A helical minibinder against a Sutterella acetyltransferase

The starting design was a 65-residue minibinder that laid two helices against its target, the ribosomal-protein-alanine acetyltransferase from Sutterella.

Target sequence: MRAGSPTIRPMTADDLDEVARLEHEVEVTPWSCSGFEDALTHHRRAVVLEDEGRIAAWAVLMPVVDETELLILGTAKAAQRKGFATALMRHEVDCARADGMVRMHLEVRASNAPAIGLYEKLGFERVGLRKGYYLVDGQREDAVLMCLEITKNGGEDAR

Starting binder: MSENLRKYFEIQAILRQLRGEIQEAKRRGDEGAARTLQRLWERLLEYQDEIYEKIKEEAERRRQQ

Co-folded model of the target and the binder:
């Protein structure tokens, strides 16, 4: 059990510079500050997890009617391997269920085994593949498509 | 899944790929390509918002029927 309870709250404009900086430290194709700003203005749900007054994790989701997609999930370099990504995802799955969502979708680089492992532990299943979808340093990599079926009794599924 | 809902998610998949293409163009110094792709990004995001509104209208009509 982690000491103290981290706080999950909406991302705000005041967070954008810090989230973009933290994102740049950990992501292969990081979102820019303007990318996160777009999330605040274009029907996305953007959240941060704070631990000890510092942003430790962030997520952006795109809910529409009864389905949602996780667009980005990140953990600050200094906060990795402390369960913050899992905690944020469990919280967001619970919020999605309360909002009437029946599925959460995501896409992840095929080589990103840690993220795929995290999503599988949360109950996501692989549902497809986009060949050559990601372009990094002139090389293409497949995207694995994953989906979580969200049930009305999510407490039993959200361990 | 309705046609508009499918379009909404398909546009998101395109936007994700386009973000990578813009970043790659910038890294290789191709500012003309980056600018052209950024304009496409902006148009697609606007179009996705229009589709969002259509999806809301469709959902409201179904609720009233």
């Amino acid at each position: 059990m982690r000491a103290g309870s981290p706080t999950i709250r909406p991302m705000t404009a005041d967070d954008l510079d810090e989230v973009a900086r933290l994102e740049h430290e950990v992501e292969v194709t990081p979102w820019s500050c303007s990318g996160f700003e777009d999330a605040l203005t274009h029907h996305r749900r953007a959240v941060v997890l704070e631990d000890e007054g510092r942003i430790a994790a962030w997520a952006v989701l795109m809910p529409v009617v009864d389905e949602t997609e996780l667009l980005i999930l990140g953990t600050a370099k200094a906060a990795q391997r402390k369960g913050f990504a899992t905690a944020l995802m469990r919280h967001e799955v619970d919020c999605a269920r309360a909002d009437g969502m029946v599925r959460m979708h995501l896409e992840v680089r095929a080589s990103n085994a840690p993220a795929i492992g995290l999503y599988e532990k949360l109950g996501f299943e692989r549902v497809g593949l986009r060949k050559g979808y990601y372009l990094v340093d002139g090389q293409r990599e497949d995207a694995v498509l994953m989906c979580l079926e969200i049930t009305k009794n999510g407490g039993e599924d959200a361990r | 899944m309705s046609e508009n809902l499918r379009k909404y998610f398909e546009i998101q998949a395109i936007l994700r790929q386009l973000r990578g293409e813009i970043q790659e163009a910038k890294r290789r110094g191709d500012e003309g390509a980056a600018r052209t792709l950024q304009r496409l990004w902006e148009r697609l995001l606007e179009y996705q918002d229009e589709i969002y509104e259509k999806i809301k209208e469709e959902a409201e009509r179904r609720r009233q029927q």

Helix 1 made most of the interface. Its L5, Y8 and F9 covered a strand surface around target M62 and V64, while R16 paired with target E69 and E107, R19 lay against target W31, and E21 paired with target R140. Helix 2 ran past target D38, H42, H43 and R44. All structures and binding outcomes here are predictions from modeled interfaces, not measurements. Each step altered the best design so far, called the working design.

The first step was D49->L, and modeling suggested that it greatly loosened binding. On helix 2, D49 had hydrogen-bonded to target H42, which a leucine side chain cannot do. The variant could not be placed reliably on the target, so that loss was only a plausible cause.

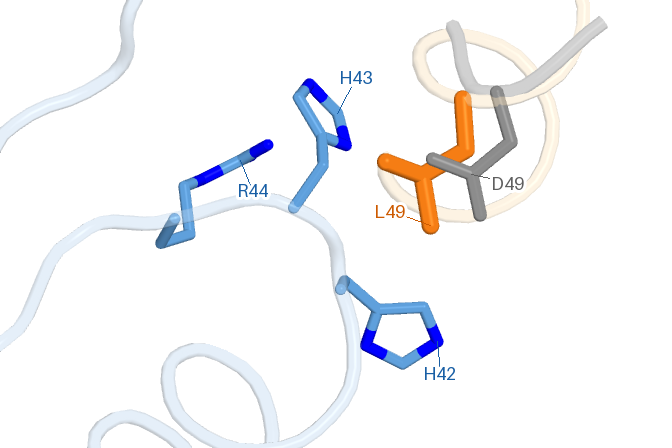
D49->L beside target H42, H43 and R44, with the old side chain gray, the new one orange and target residues blue. Here and below, any dashes link polar atoms that lie close in one sampled model; some don't hold up in repeat predictions, and the text doesn't count them.

For predicted binding, F9->Y was strongly detrimental. Binder F9 had nestled among target M62, V64, E67, E69 and H105. Tyrosine adds only a hydroxyl, yet no dependable complex emerged, perhaps because the site lacked room or a suitable partner for that group.

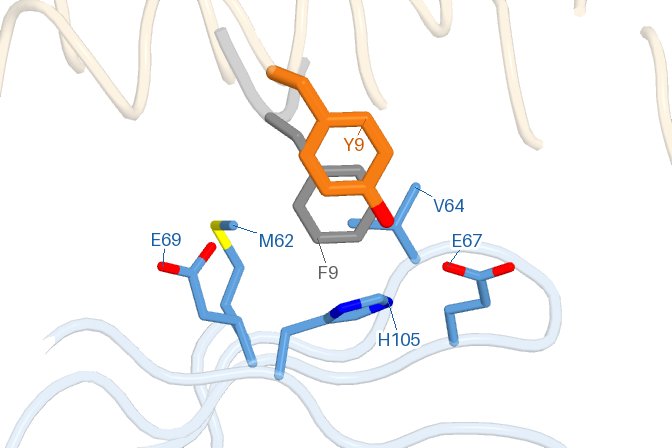
F9->Y among target M62, V64, E67, E69 and H105.

With L5->E/E21->K/E24->R, the binder was expected to bind far less tightly. These helix 1 positions had contacted target V64, R140 and L135, respectively. Lysine in place of E21 could have turned attraction to target R140 into repulsion, but the placement was uncertain and no substitution was tested alone.

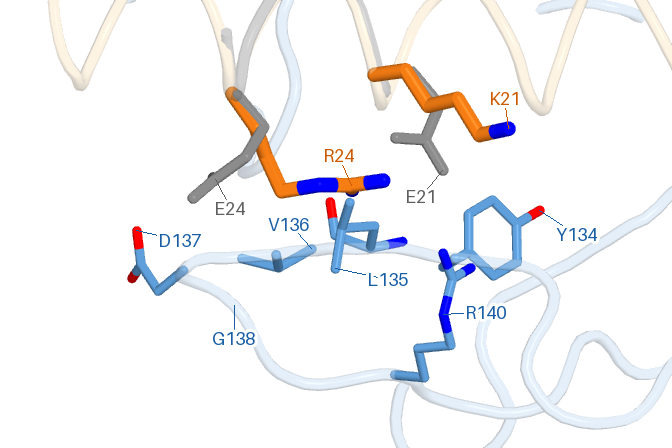
E24->R and E21->K laid onto the earlier pose, with target L135, D137 and R140.

The modeled complex suggested that E24->A loosened binding. Binder E24 had rested on target L135, close to the like charge of target D137. Alanine removed that charge but kept no lasting contact, and binder F9 lost touch with target E67. The lost packing may have outweighed any electrostatic relief.

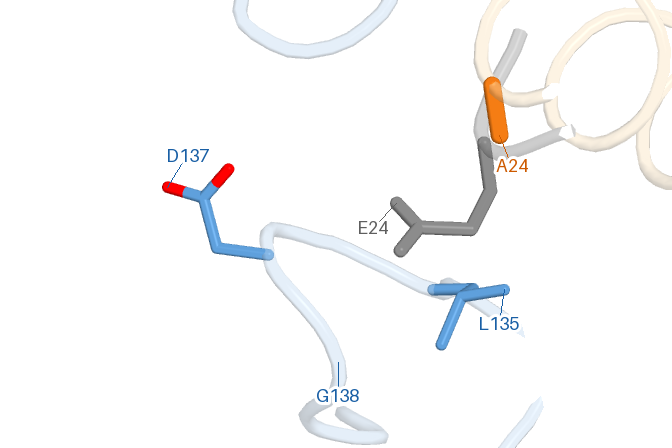
E24->A near target L135, D137 and G138.

L45->R was predicted to be beneficial for binding. On helix 2, leucine had simply leaned on target D38 and H42. Arginine formed a salt bridge with D38 and a hydrogen bond to the H42 backbone, while binder Y8 gained a bond to target R44. Giving the acid a charged partner apparently repaid the cost of approaching the positive R44. This variant became the working design.

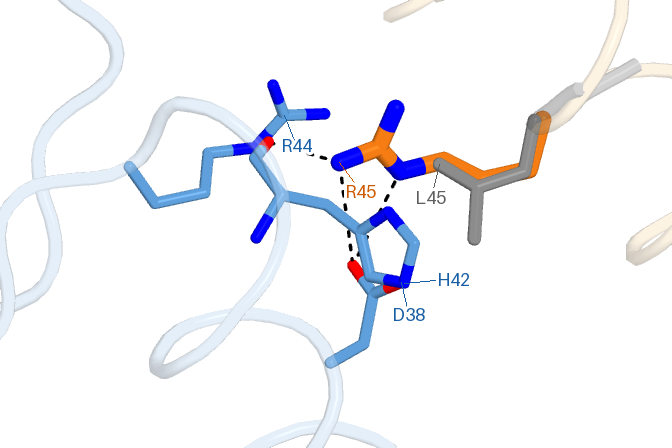
L45->R with target D38, H42 and R44.

With E53->D, the binder was expected to bind about as tightly. E53, on helix 2, had only grazed target H43, so shortening it probably sacrificed little. The working design kept glutamate.

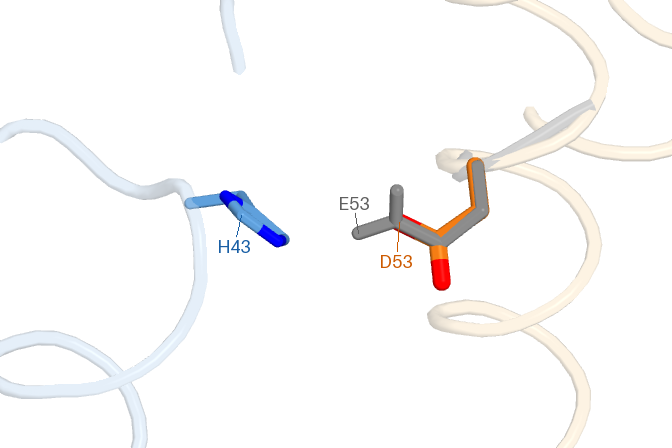
E53->D beside target H43.

Modeling suggested that L5->Q/R16->N/G20->N tightened binding. Where leucine had packed against target V64, Q5 hydrogen-bonded to that residue's backbone and to target D66, and touched V65. N16 gave up arginine's salt bridges and its packing against target Y133 and Y134, making a hydrogen bond to target E107 instead. N20 lay against target L135 and bonded to its backbone, where glycine had hardly reached. Binder Q17 and E24 also gained bonds to the target backbone.

Amides can both donate and accept hydrogen bonds, which may have suited these exposed backbone groups, although the credit could not be divided. All three substitutions entered the working design.

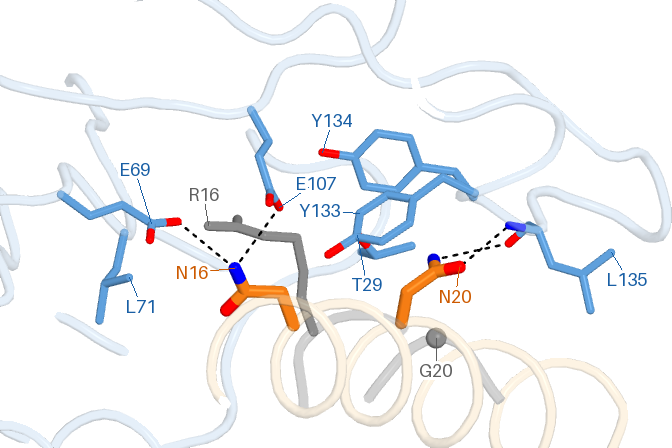
R16->N and G20->N with target E69, E107, Y133, Y134 and L135.

For predicted binding, Q23->N was neutral. On helix 1, glutamine had skimmed target P30 and S32. The shorter amide bonded to the P30 backbone, but binder E24 lost its packing against target V136, possibly cancelling the gain. The substitution was not kept.

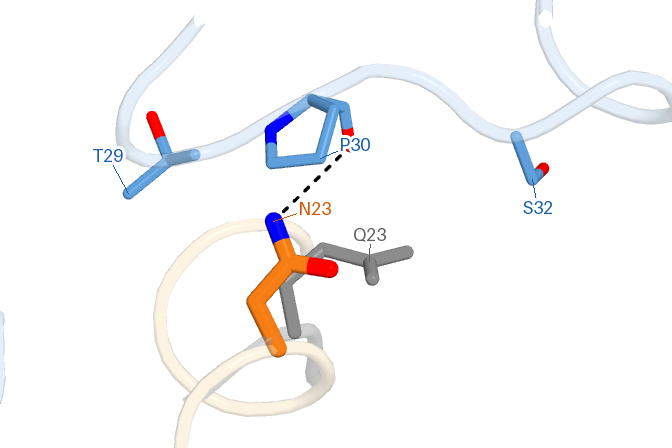
Q23->N near target T29, P30 and S32.

With Y52->L, the binder was expected to bind less tightly. The tyrosine on helix 2 had lain against target H43, whereas leucine found no stable partner and the binder sat differently. The ring may have helped seat this helix, and it stayed.

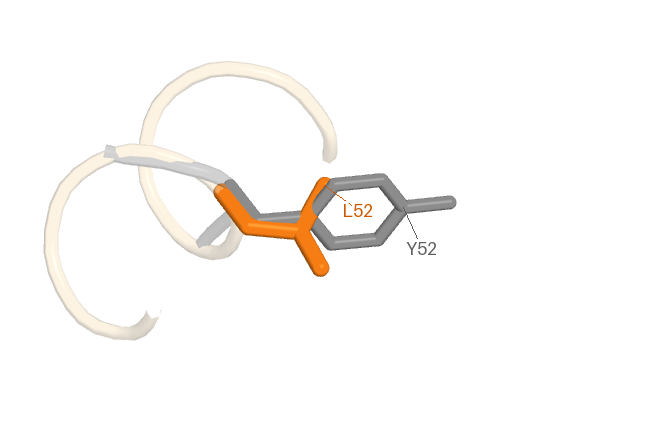
Y52->L, with the old binder laid onto the new pose.

The modeled complex suggested that M1->F loosened binding. The binder's terminal methionine had only brushed target E67, and phenylalanine held no contact in an altered pose. Such marginal contacts did not explain the decline.

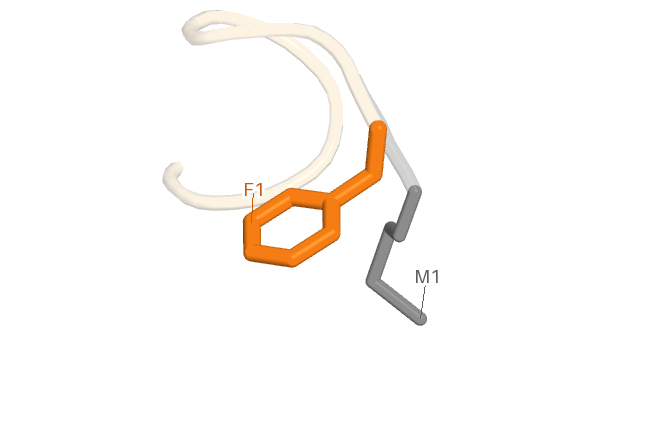
M1->F, with the old binder superimposed on the new pose.

L15->I/R45->L/K56->E was predicted to be detrimental to binding. Binder positions 15 and 56 had no sustained target contact before or after. Returning position 45 to leucine removed the salt bridge to target D38, and the pose changed. That loss was the likeliest cause, given the earlier result for L45->R alone.

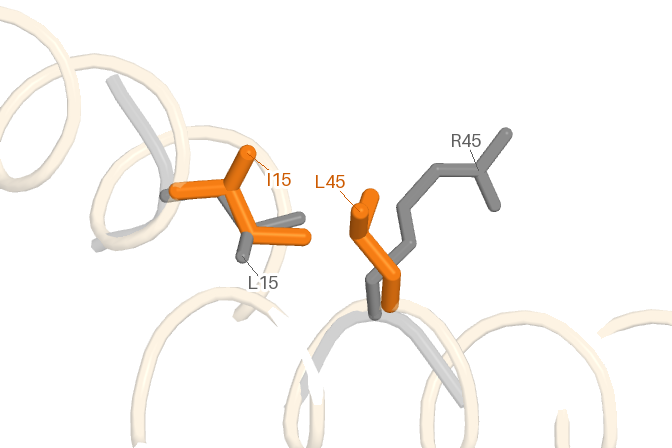
R45->L and L15->I, with the old binder laid onto the new pose.

With R19->L/E21->W/R45->N, the binder was expected to bind much less tightly. The old side chains had supplied packing against target W31 and salt bridges to target R140 and D38. Their uncharged replacements could form neither bridge, but without a trustworthy pose the damage could not be apportioned.

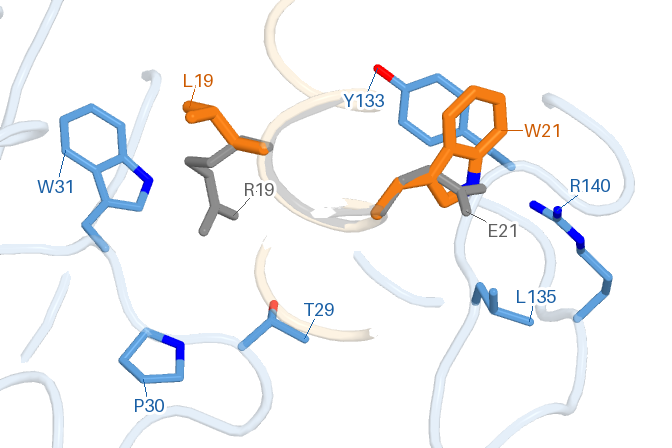
R19->L and E21->W laid onto the earlier pose, with target W31, Y133, L135 and R140.

Modeling suggested that Q12->G/W41->K/K56->E left binding essentially unchanged. Binder Q12 had bonded to target R44 and packed against M62 and L71, while glycine scarcely reached M62. On helix 2, K41 lost tryptophan's contact with target D38, and position 56 remained out of contact. Adjustments elsewhere may have compensated: binder N16 switched from target E107 to Y133, and binder Q23 bonded to the backbone of target P30. The working design stayed as it was.

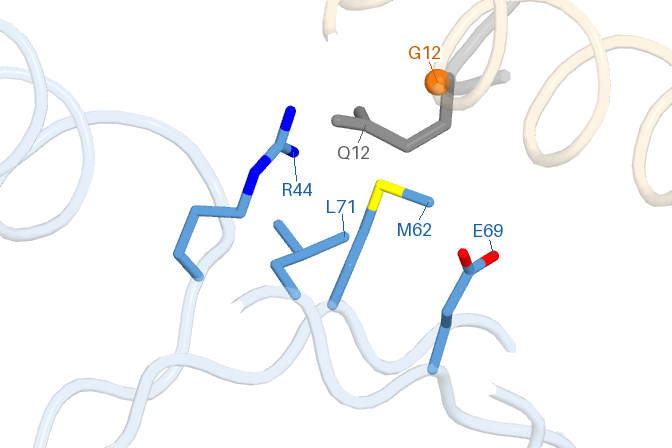
Q12->G with target R44, M62, E69 and L71.

For predicted binding, Q5->M/R19->S/Y52->W was severely detrimental. In a changed pose, binder M5 touched target M62 in place of glutamine's hydrogen bonds, and S19 lost arginine's contact with target W31. Binder W52 bonded to target H43 and packed more widely than tyrosine had. Those additions evidently did not rescue the combination, though no single cause was isolated.

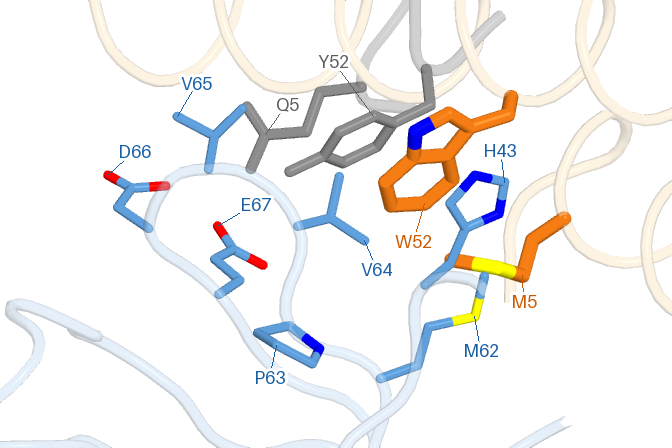
Y52->W and Q5->M with target H43, M62, V64 and D66.

With R19->E, the binder was expected to bind far less tightly. Contact with target W31 vanished and the binder shifted. Arginine can lay its long, positively charged side chain over an aromatic ring, and a need for that pairing would fit the poor showing of the leucine and serine variants too, although those carried other substitutions.

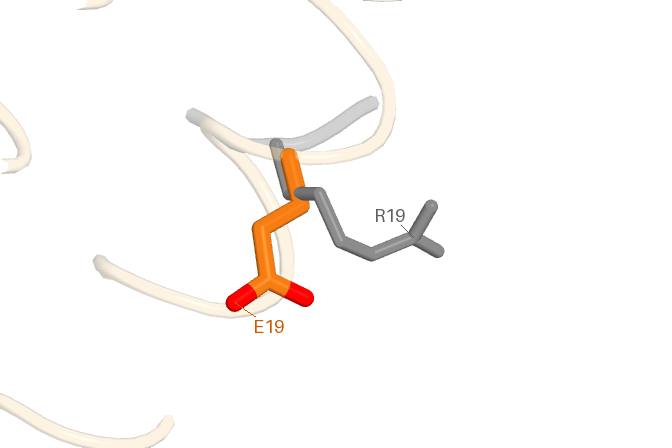
R19->E, with the old binder laid onto the new pose.

The modeled complex suggested that Q5->L/Q12->R/I55->L loosened binding. Binder R12 gained salt bridges to target E69 and E107, and L55 settled against target V65, which isoleucine had only grazed. However, L5 traded hydrogen bonds for packing, binder positions 8 and 12 lost their bonds to target R44, and binder N16 left target E107 for Y133. The new salt bridges apparently did not offset these losses.

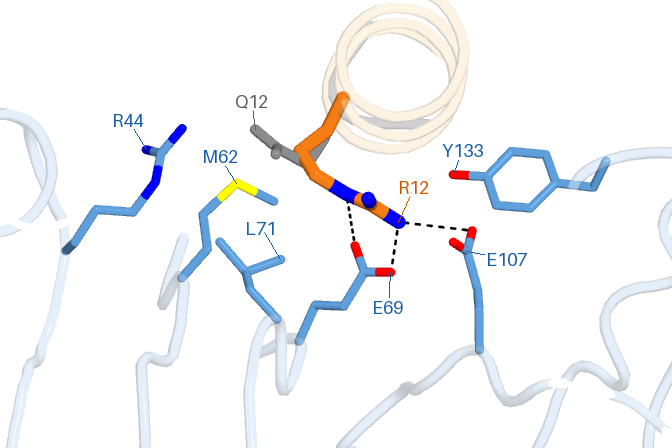
Q12->R among target R44, M62, E69, L71, E107 and Y133.

The best design overall carried L5->Q/R16->N/G20->N/L45->R. It had a confidently modeled interface and was predicted to bind far better than the start.

Final binder: MSENQRKYFEIQAILNQLRNEIQEAKRRGDEGAARTLQRLWERLREYQDEIYEKIKEEAERRRQQ

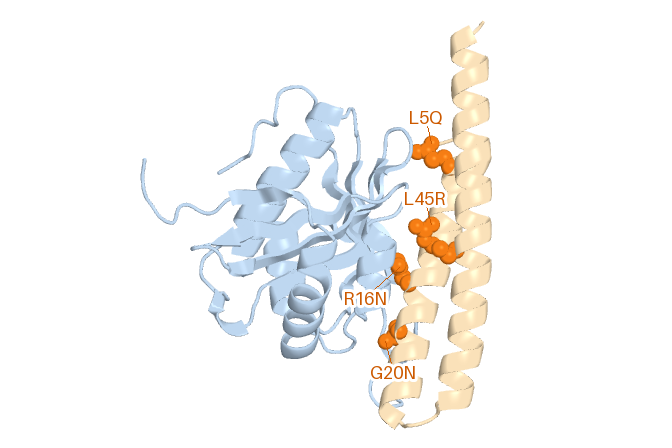
The whole final complex, with the target pale blue, the binder pale orange and side chains that differ from the start as orange spheres.

For this target, the predictions favored a first helix with aromatic packing over target M62 and V64, specifically phenylalanine at position 9. They also favored arginine at 19 against target W31 and glutamate over alanine at 24 against target L135. The amides Q5, N16 and N20 were favored as a set, reaching the target's backbone and acidic side chains, while support for E21 opposite target R140 came only from combined substitutions. On helix 2, the preferred residues were R45 for target D38, D49 for target H42 and Y52 for target H43.

Binder positions 23 and 53 tolerated shorter side chains of the same chemistry. The predictions argued against a hydroxyl on the ring at 9, an acid at 19, phenylalanine at 1, and leucine at 45, 49 or 52. They also cautioned against judging a design by its new salt bridges without weighing the hydrogen bonds it gave up.